The target is a DUF1491 family protein from Phreatobacter.

Target sequence: MRVTSGFWVSAFIRRVGLEGGFATLRRRGAEEAGAIAVTVSRASDRLVALFLQAPQSVFGEDRPEDRLFVAAWPEIFVEEEKVRDKLDREIRFDPDLWIVDVDDRDGRSFLDIART

Starting antibody Fv (chains H: and L:, each numbered sequentially): VH: QVQLVQSGAEVKKPGSSVKVSCKASGGTISNFAVSWVRQAPGQGLEWMGWIVAITRAANYAQKFQGRVIITADESSNTAYMELNSLKSEDTAVYYCAKEQDIFPKNRESYNILGLDIWGQGTMVTVSS VL: DIVLTQTPLSLPVSLGDQASISCRSSQSLVTKSGNTHLHWYLQKPGQSPKLLIYKVSNRFSGVPDRFSGSGSGTDFTLKISRVEAEDLGVYFCSQETELEGFTFGAGTKLELK

Predicted complex (target, then binder):
């Protein structure tokens, strides 16, 4: 079962709220199949994580509604400006990109993270 | 505080449609999800669907899939529920209700869940 | 599909009595993160429902401390330590999930004997 990116983002925003975090839409992308980027802010510092959607080929025959994400950097949480610059480049490359901002006290992403 | 004010009562014939509005004040509709819940006379509460206004994506209870359309208009700060192909059993009070803020002002709001603010209700009567 | 079963459906009381209302879920309501999204609402005659208790045991703003919620997994209870006239009405338990929205119990009418 495949869901649109718009529906996935809406369900994700609700799920983050149900689990005690905050999520909102920074940028609306292509409804059907736009890629999804997620940022995560936390209470302990001013650093931000960026997660990018893993390519479909990484999943194999996993659950159809699951989407996997990969941290943009090995250290995961980096300076906000670095995240902003990366997202600016991603938008230029892919104008269909969705961007969701997550704020969670403990820095949780609420995402399924692919191992790389 | 957020208030939700709904449109007035309606009397409809079977087979027609109704569109109920839910205007938010004291807050921005893009900052929360809106659910629609109905209650037939003397009956319990029945969830119809929700919308996340900022994404404009709605989800519907299976019972109403194909008959209900839930939308939001950020410019007027208003959510709408349209129910098509009305039958007499659709006679009910229709409520909009808000879920917690997506980005609340402080971290205390993280733990407030459920439908915390409800509209006053809109009576829809379906009769020939 | 998750079904919430409330008992009793009608609860006659005298003012000052303790009241107890049960809500049982057909499935565990505990999420992967350990949260339980079981809520209680009160609907007074002619009014919209109002949130009383969220996440099993948390009183919403302005709710008197004579109301308490408890339970885990599939079995939940709302208690009123000393019923007052303003507490009369219909009580609903509900649950929510990210995809399916809300499910409500059939309600328990708290009424005078």
């Amino acid at each position: 079962m495949r869901v649109t990116s718009g529906f996935w983002v809406s369900a994700f925003i609700r799920r983050v709220g149900l689990e005690g975090g905050f999520a909102t839409l920074r940028r609306r992308g292509a409804e059907e199949a736009g890629a999804i980027a997620v940022t995560v802010s936390r209470a302990s510092d001013r650093l931000v994580a960026l997660f990018l959607q893993a390519p479909q080929s990484v999943f194999g025959e996993d659950r159809p509604e699951d989407r996997l994400f990969v941290a943009a950097w090995p250290e995961i949480f980096v300076e906000e400006e670095k995240v902003r610059d990366k997202l600016d480049r991603e938008i230029r490359f892919d104008p269909d990109l969705w961007i969701v901002d997550v704020d969670d006290r403990d820095g949780r992403s609420f995402l399924d993270i692919a191992r790389t | 505080q957020v208030q939700l004010v709904q449109s007035g009562a309606e009397v409809k014939k079977p087979g027609s449609s109704v569109k109920v509005s839910c205007k938010a004040s004291g807050g921005t509709i893009s900052n929360f999800a809106v659910s629609w819940v109905r209650q037939a006379p003397g009956q319990g509460l029945e969830w119809m669907g929700w919308i996340v206004a900022i994404t404009r994506a709605a989800n519907y209870a299976q019972k109403f899939q194909g008959r209900v359309i839930i939308t939001a208009d950020e410019s007027s700060n208003t959510a709408y529920m349209e129910l098509n192909s009305l039958k007499s059993e659709d006679t009910a009070v229709y409520y909009c209700a808000k879920e917690q803020d997506i980005f609340p002002k402080n971290r205390e709001s993280y733990n407030i869940l459920g439908l915390d603010i409800w509209g006053q209700g809109t009576m829809v009567t379906v009769s020939s | 599909d998750i079904v919430l079963t409330q008992t009793p459906l009608s609860l006659p009381v005298s003012l000052g009595d303790q009241a107890s209302i049960s809500c049982r879920s057909s499935q565990s309501l505990v999420t992967k993160s350990g949260n339980t999204h079981l809520h209680w609402y009160l609907q007074k005659p002619g009014q919209s429902p109002k949130l009383l208790i969220y996440k099993v045991s948390n009183r919403f703003s302005g709710v008197p401390d004579r109301f308490s919620g408890s339970g885990s997994g599939t079995d939940f209870t709302l208690k009123i330590s000393r019923v007052e006239a303003e507490d009369l009405g219909v009580y609903f338990c509900s649950q929510e999930t990210e995809l399916e929205g809300f499910t409500f119990g059939a309600g328990t009418k708290l009424e005078l004997k």

All structures and binding effects here are computed predictions, not measurements.

## Mutant 1

In H:T55D + H:R56D + L:T31I + L:G101L, the original threonines hydrogen-bond to target S10 and E19, respectively. H:R56 sits near the like-charged target R28, and L:G101 grazes target R14. Predicted binding is diminished, and the start remains the baseline. No reliable pose emerges; losing two hydrogen-bonding hydroxyls may matter, but the four effects cannot be separated.

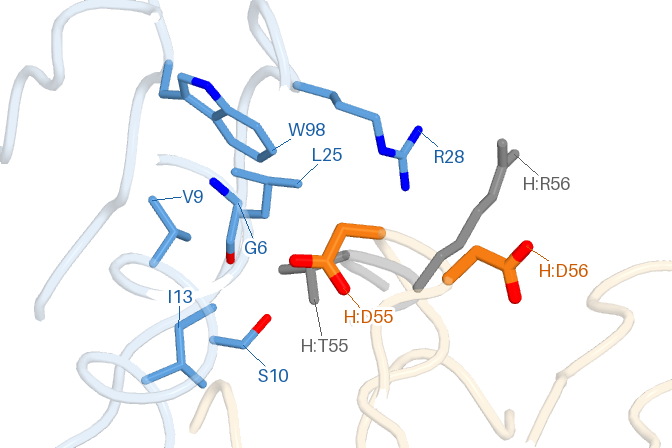
H:T55D + H:R56D overlaid on the earlier pose, with old side chains gray, new ones orange, and target residues including S10 and R28 blue. Throughout, dashed lines are the polar contacts of just the one model drawn; the text counts only contacts that most of the models share.

## Mutant 2

L:N35L + L:T97G replaces an asparagine that brushes target L18 and E19 and a threonine whose backbone bonds to target R14. Predicted affinity is higher, making this the baseline. L:L35 packs against E19 and L:G97 keeps the backbone bond, although L:L99 leaves target F7. The added packing may help, but neither mutation is tested alone.

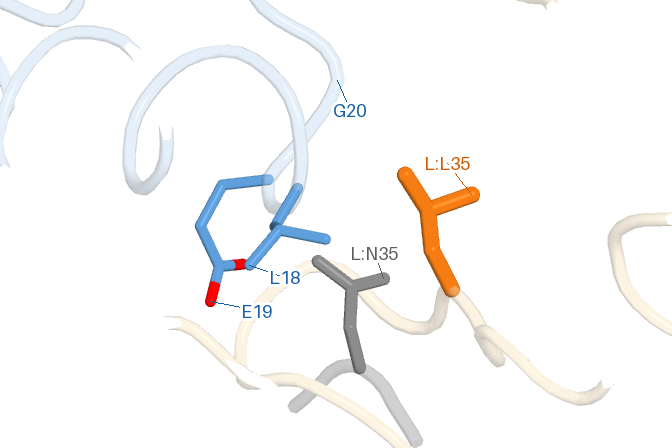
L:N35L beside target L18, E19 and G20.

## Mutant 3

H:V52R + H:A57Y + L:K32H + L:H37Y alters residues touching target S10, F7, E19 (faintly) and L18, respectively. The modelled interaction is about as favorable as before, and the baseline stays. The pose differs, however: H:R52 forms a salt bridge with target E90 and rests on F93, while H:Y57 meets target P95. The tie therefore says little about how the original site tolerates these mutations.

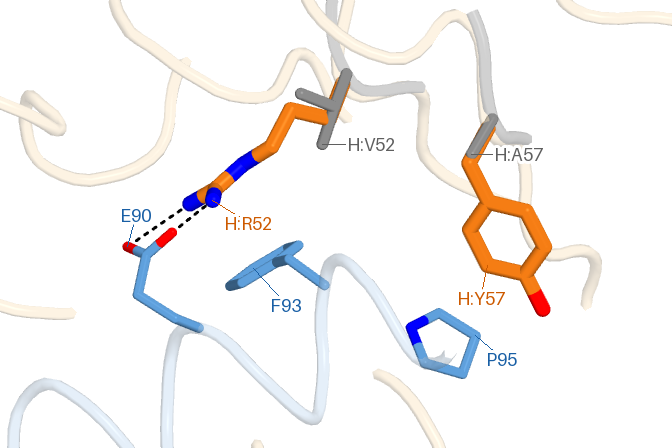
H:A57Y + H:V52R near target E90, F93 and P95, with the old binder overlaid on the new pose.

## Mutant 4

H:T55G removes a side chain that hydrogen-bonds to target S10 and packs against G6 and W98. Predicted affinity falls, so threonine stays. Glycine only skims the surface, and H:W50 also loses its packing against S10. Threonine probably suits this spot because it offers both a hydroxyl and a compact packing surface.

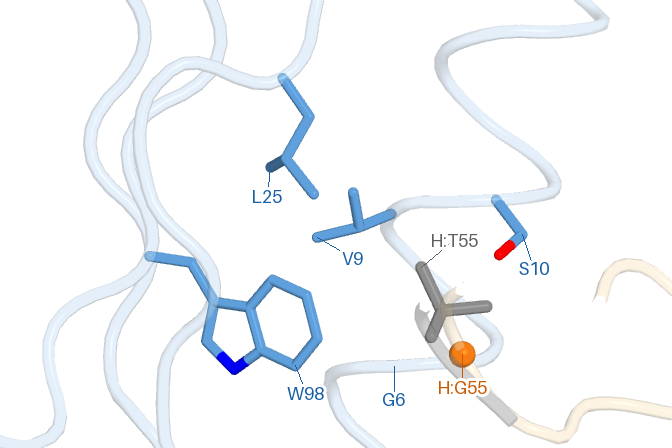
H:T55G among target G6, S10 and W98.

## Mutant 5

H:E99K + H:I102E changes the salt-bridge partner of target R14 and an isoleucine lying against target I13. Predicted binding is greatly diminished, and the pair is dropped. There is no dependable pose, but lysine would plausibly repel R14, and glutamate would bring charge to a hydrophobic contact. Either could be responsible.

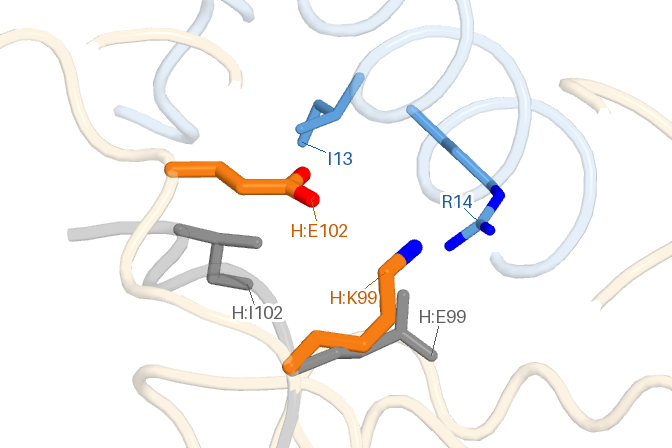
H:I102E + H:E99K overlaid on the earlier pose, beside target I13 and R14.

## Mutant 6

L:E98Y replaces a glutamate that packs and forms a salt bridge with target R15. Computed affinity is higher, and the mutant becomes the baseline. Tyrosine packs against target A11, R15 and L18, hydrogen-bonds to R15, and bonds through its backbone to R14. L:L99 also regains target F7. The ring's broader footprint appears to outweigh the lost charge pair.

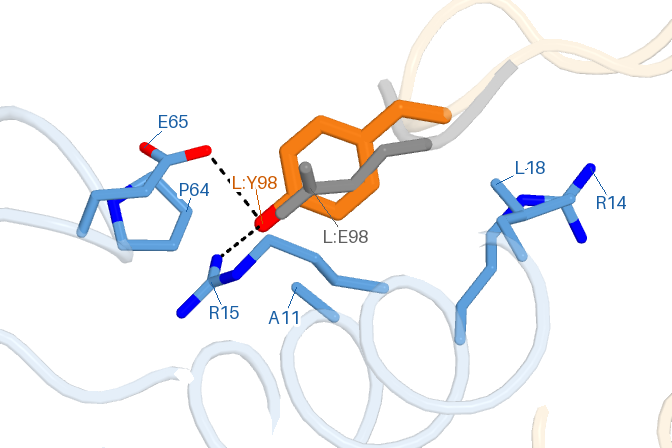
L:E98Y with target A11, R14, R15 and L18.

## Mutant 7

H:F103Y adds a hydroxyl to a ring resting on target L25. The predicted interaction suffers, so the baseline holds. Tyrosine packs and hydrogen-bonds with target T24 instead, while H:T55 trades packing against target G6 and W98 for S10, and H:Y110 loses target G17. The new bond may not repay these wider shifts.

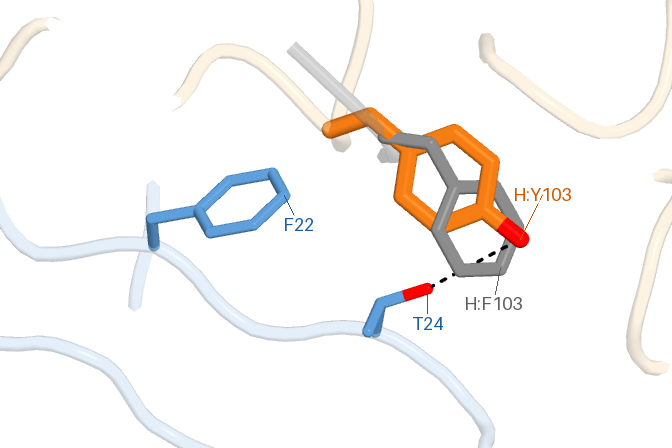
H:F103Y near target F22 and T24, with the old binder overlaid on the new pose.

## Mutant 8

L:K32P changes a residue whose backbone hydrogen-bonds to target E19. Predicted affinity falls, and lysine stays. Proline, which has no amide hydrogen, only grazes E19. L:Y98 gives up target A11 and its R15 hydrogen bond for contacts with E19, while H:R56 gains a salt bridge to target E31. The cost may lie in this rearrangement as much as in the missing backbone bond.

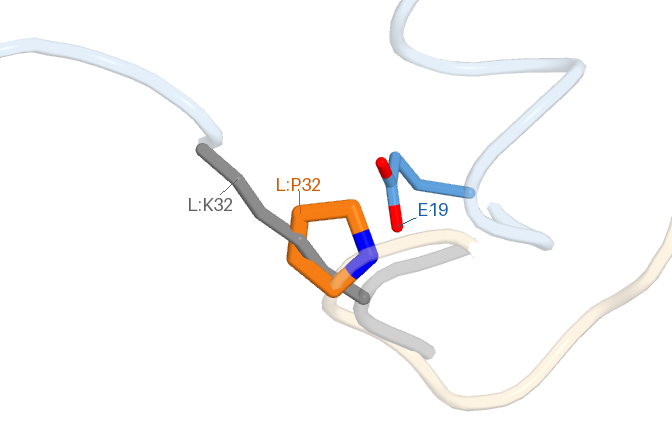
L:K32P beside target E19.

## Mutant 9

Next comes H:I54Q + L:S33R + L:G97T + L:G101P. H:I54 packs against target L25 and bonds through its backbone to R28, and L:S33 hydrogen-bonds to target E19 and R108. The L:G97 backbone bonds to target R14, which L:G101 brushes. Predicted binding is sharply diminished, and the set is discarded. No trustworthy pose results. Arginine might crowd the E19 network and repel R108, but its share of the loss is unknown.

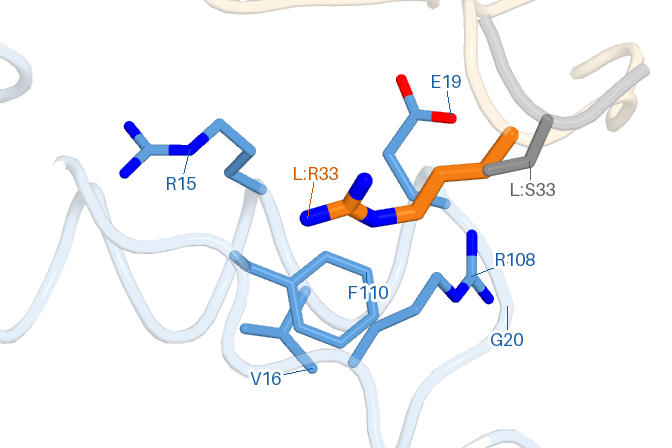
L:S33R overlaid on the earlier pose, near target R15, E19 and R108.

## Mutant 10

In H:V52F + H:F103Y + H:Y110W + L:G97D, the old residues touch, in order, target S10, L25, G17 with F22, and R14. Predicted affinity is higher, and all four enter the baseline. H:F52 spans target S10, I13 and R14, H:Y103 lies on T24, and H:W110 keeps G17 and F22. L:D97 and L:Y98 lose their backbone bonds to R14; L:Y98 now packs there and also loses its hydrogen bond to target R15. Broader aromatic packing is a plausible explanation, but no single mutation earns the credit, and H:F103Y alone is unfavorable in mutant 7.

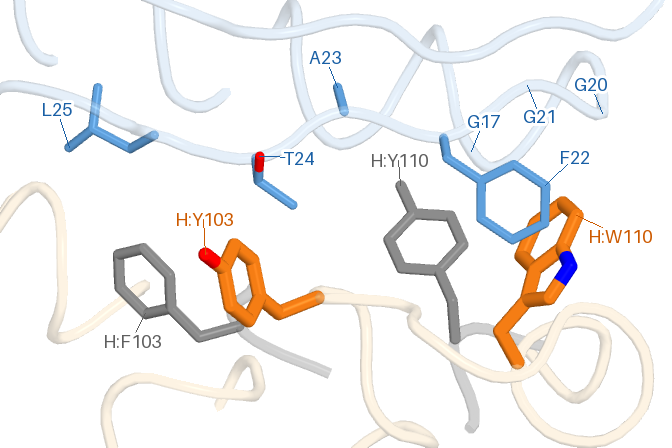
H:Y110W + H:F103Y along target G17, F22, T24 and L25.

## Mutant 11

H:A33G trims an alanine in marginal contact with target R14. The modelled interaction benefits, and glycine joins the baseline. It touches R14 just as lightly, so the contacts do not explain the gain.

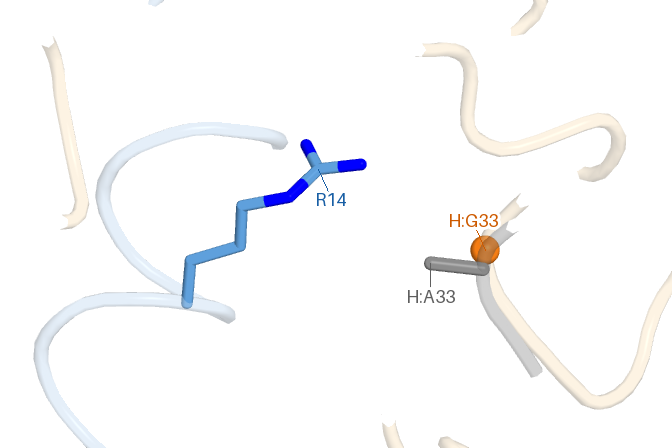
H:A33G near target R14.

## Mutant 12

H:L113F enlarges a leucine packed against target L18. Predicted affinity stays about where it was, and leucine is retained. Phenylalanine reaches target G17 as well as L18, suggesting room for a larger hydrophobe but little reward for it.

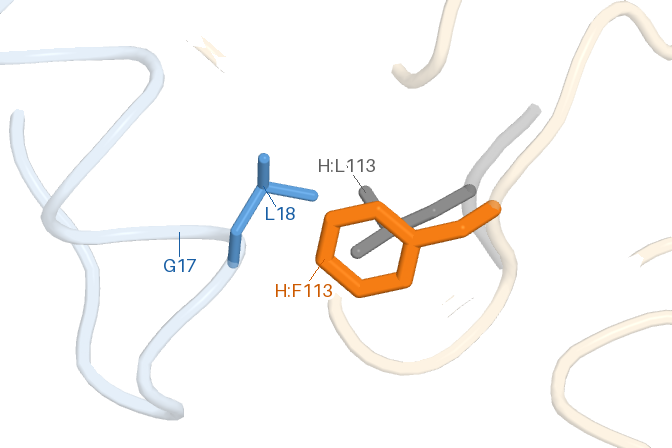
H:L113F against target G17 and L18.

## Mutant 13

H:N111L changes a CDR-H3 residue with no persistent target contact. Predicted binding is preserved, and the baseline is unchanged. Leucine finds no lasting partner either, which probably explains the indifference.

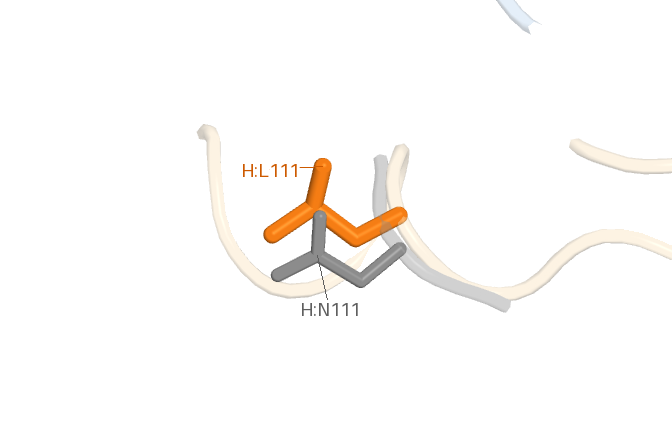
H:N111L, with no target residue close enough to show.

## Mutant 14

H:N106D + L:K32P combines a position lacking stable target contact with the lysine whose backbone bonds to target E19. Computed affinity is similar, and neither mutation is kept. H:D106 remains unengaged, while proline loses the bond but packs against E19. That packing may compensate, although both the baseline and the accompanying mutation distinguish this case from mutant 8.

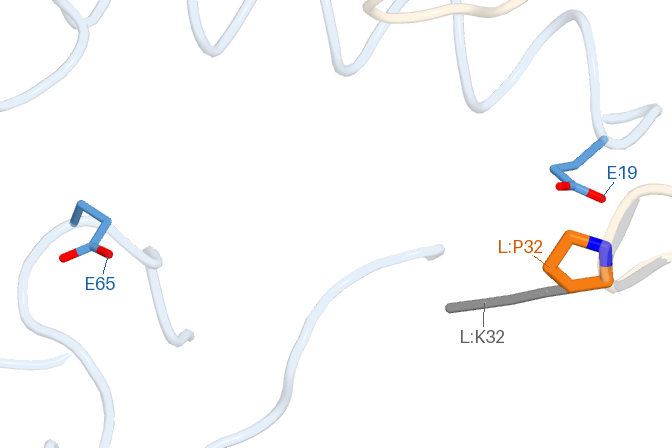
L:K32P with target E19 and E65.

## Mutant 15

H:T55N + L:T31N + L:Y98W + L:L99V involves three loops. H:T55 contacts target S10 and W98, and L:T31 bonds to target E19. L:Y98 lies over target A11, R14 and R15 and bonds to E65, while L:L99 covers target F7 and P64. The predicted interaction suffers badly, so the baseline stands. No convincing pose is found; even these fairly conservative changes may together spoil several close fits.

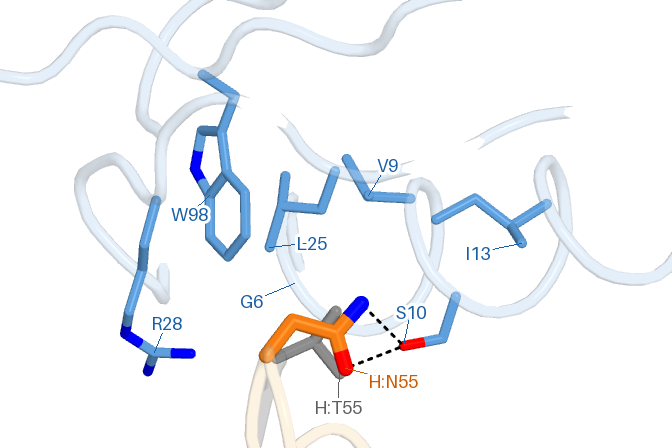
H:T55N overlaid on the earlier pose, near target G6, S10 and W98.

## Mutant 16

L:H37N replaces a histidine that packs against target L18 and hydrogen-bonds to its backbone. Predicted affinity holds roughly steady, and histidine stays. Asparagine reproduces both contacts, so the ring seems dispensable when another donor can reach.

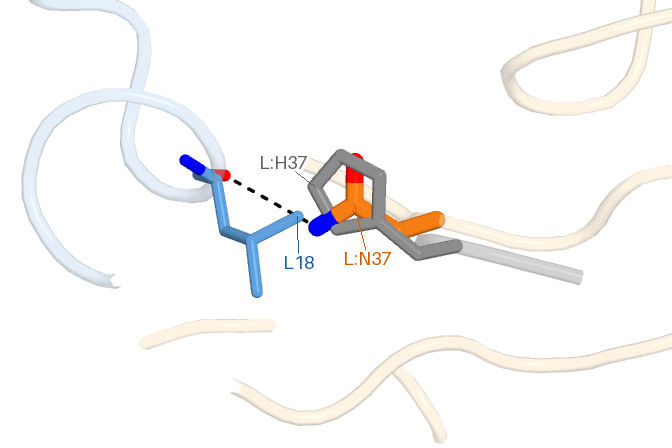
L:H37N beside target L18.

## Mutant 17

L:Y98M removes the tyrosine that covers target A11, R14 and R15 and bonds to E65. Predicted binding is greatly diminished, so tyrosine remains. Methionine keeps only R15, L:L99 loses target F7, and L:K32 loses its bond to target E19. Extra heavy-chain packing against target S10 and a salt bridge from L:E96 to R14 do not compensate. A flexible side chain apparently cannot replace the broad ring and its hydroxyl.

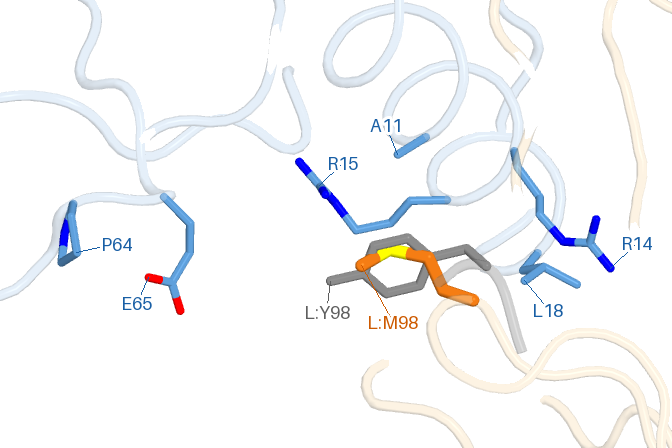
L:Y98M among target A11, R14, R15 and E65.

## The resulting design

Mutant 11 is the overall best, with predicted binding far better than the start. It carries H:A33G + H:V52F + H:F103Y + H:Y110W + L:N35L + L:T97D + L:E98Y, and its interface is modelled with confidence.

Final sequence: VH: QVQLVQSGAEVKKPGSSVKVSCKASGGTISNFGVSWVRQAPGQGLEWMGWIFAITRAANYAQKFQGRVIITADESSNTAYMELNSLKSEDTAVYYCAKEQDIYPKNRESWNILGLDIWGQGTMVTVSS VL: DIVLTQTPLSLPVSLGDQASISCRSSQSLVTKSGLTHLHWYLQKPGQSPKLLIYKVSNRFSGVPDRFSGSGSGTDFTLKISRVEAEDLGVYFCSQEDYLEGFTFGAGTKLELK

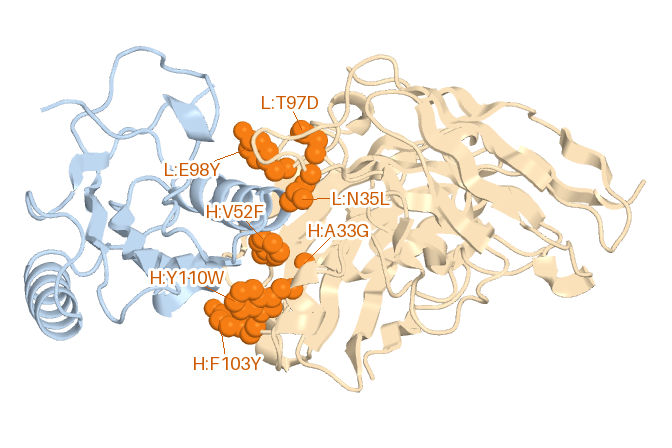
The final complex, with the target pale blue, the binder pale orange, and side chains that differ from the start as orange spheres.

## What this target wants

The predictions favor a binder that covers the target's helical face from G6 to E19 and the adjoining strand from F22 to L25. Single mutations give the clearest preferences: tyrosine at L:98 over target A11, R14 and R15; threonine at H:55 beside target S10 and W98; and, for unclear reasons, glycine at H:33. The aromatics H:F52, H:Y103 and H:W110, like L:L35 and L:D97, are favored only as members of combinations.

The favored models also keep acidic H:E99 against target R14 and the small hydroxyl side chains of L:T31 and L:S33 around target E19, though these are never changed alone. There is more latitude at target L18, where H:113 accepts leucine or phenylalanine and L:37 accepts histidine or asparagine.

The predictions argue against stripping the side chain from H:55 or exchanging the L:98 ring for methionine and, more tentatively, against proline at L:32 or added positive charge beside target R14 or R108. They favor new contacts that leave the surrounding packing largely intact, since an extra hydrogen bond or salt bridge does not by itself ensure a predicted gain.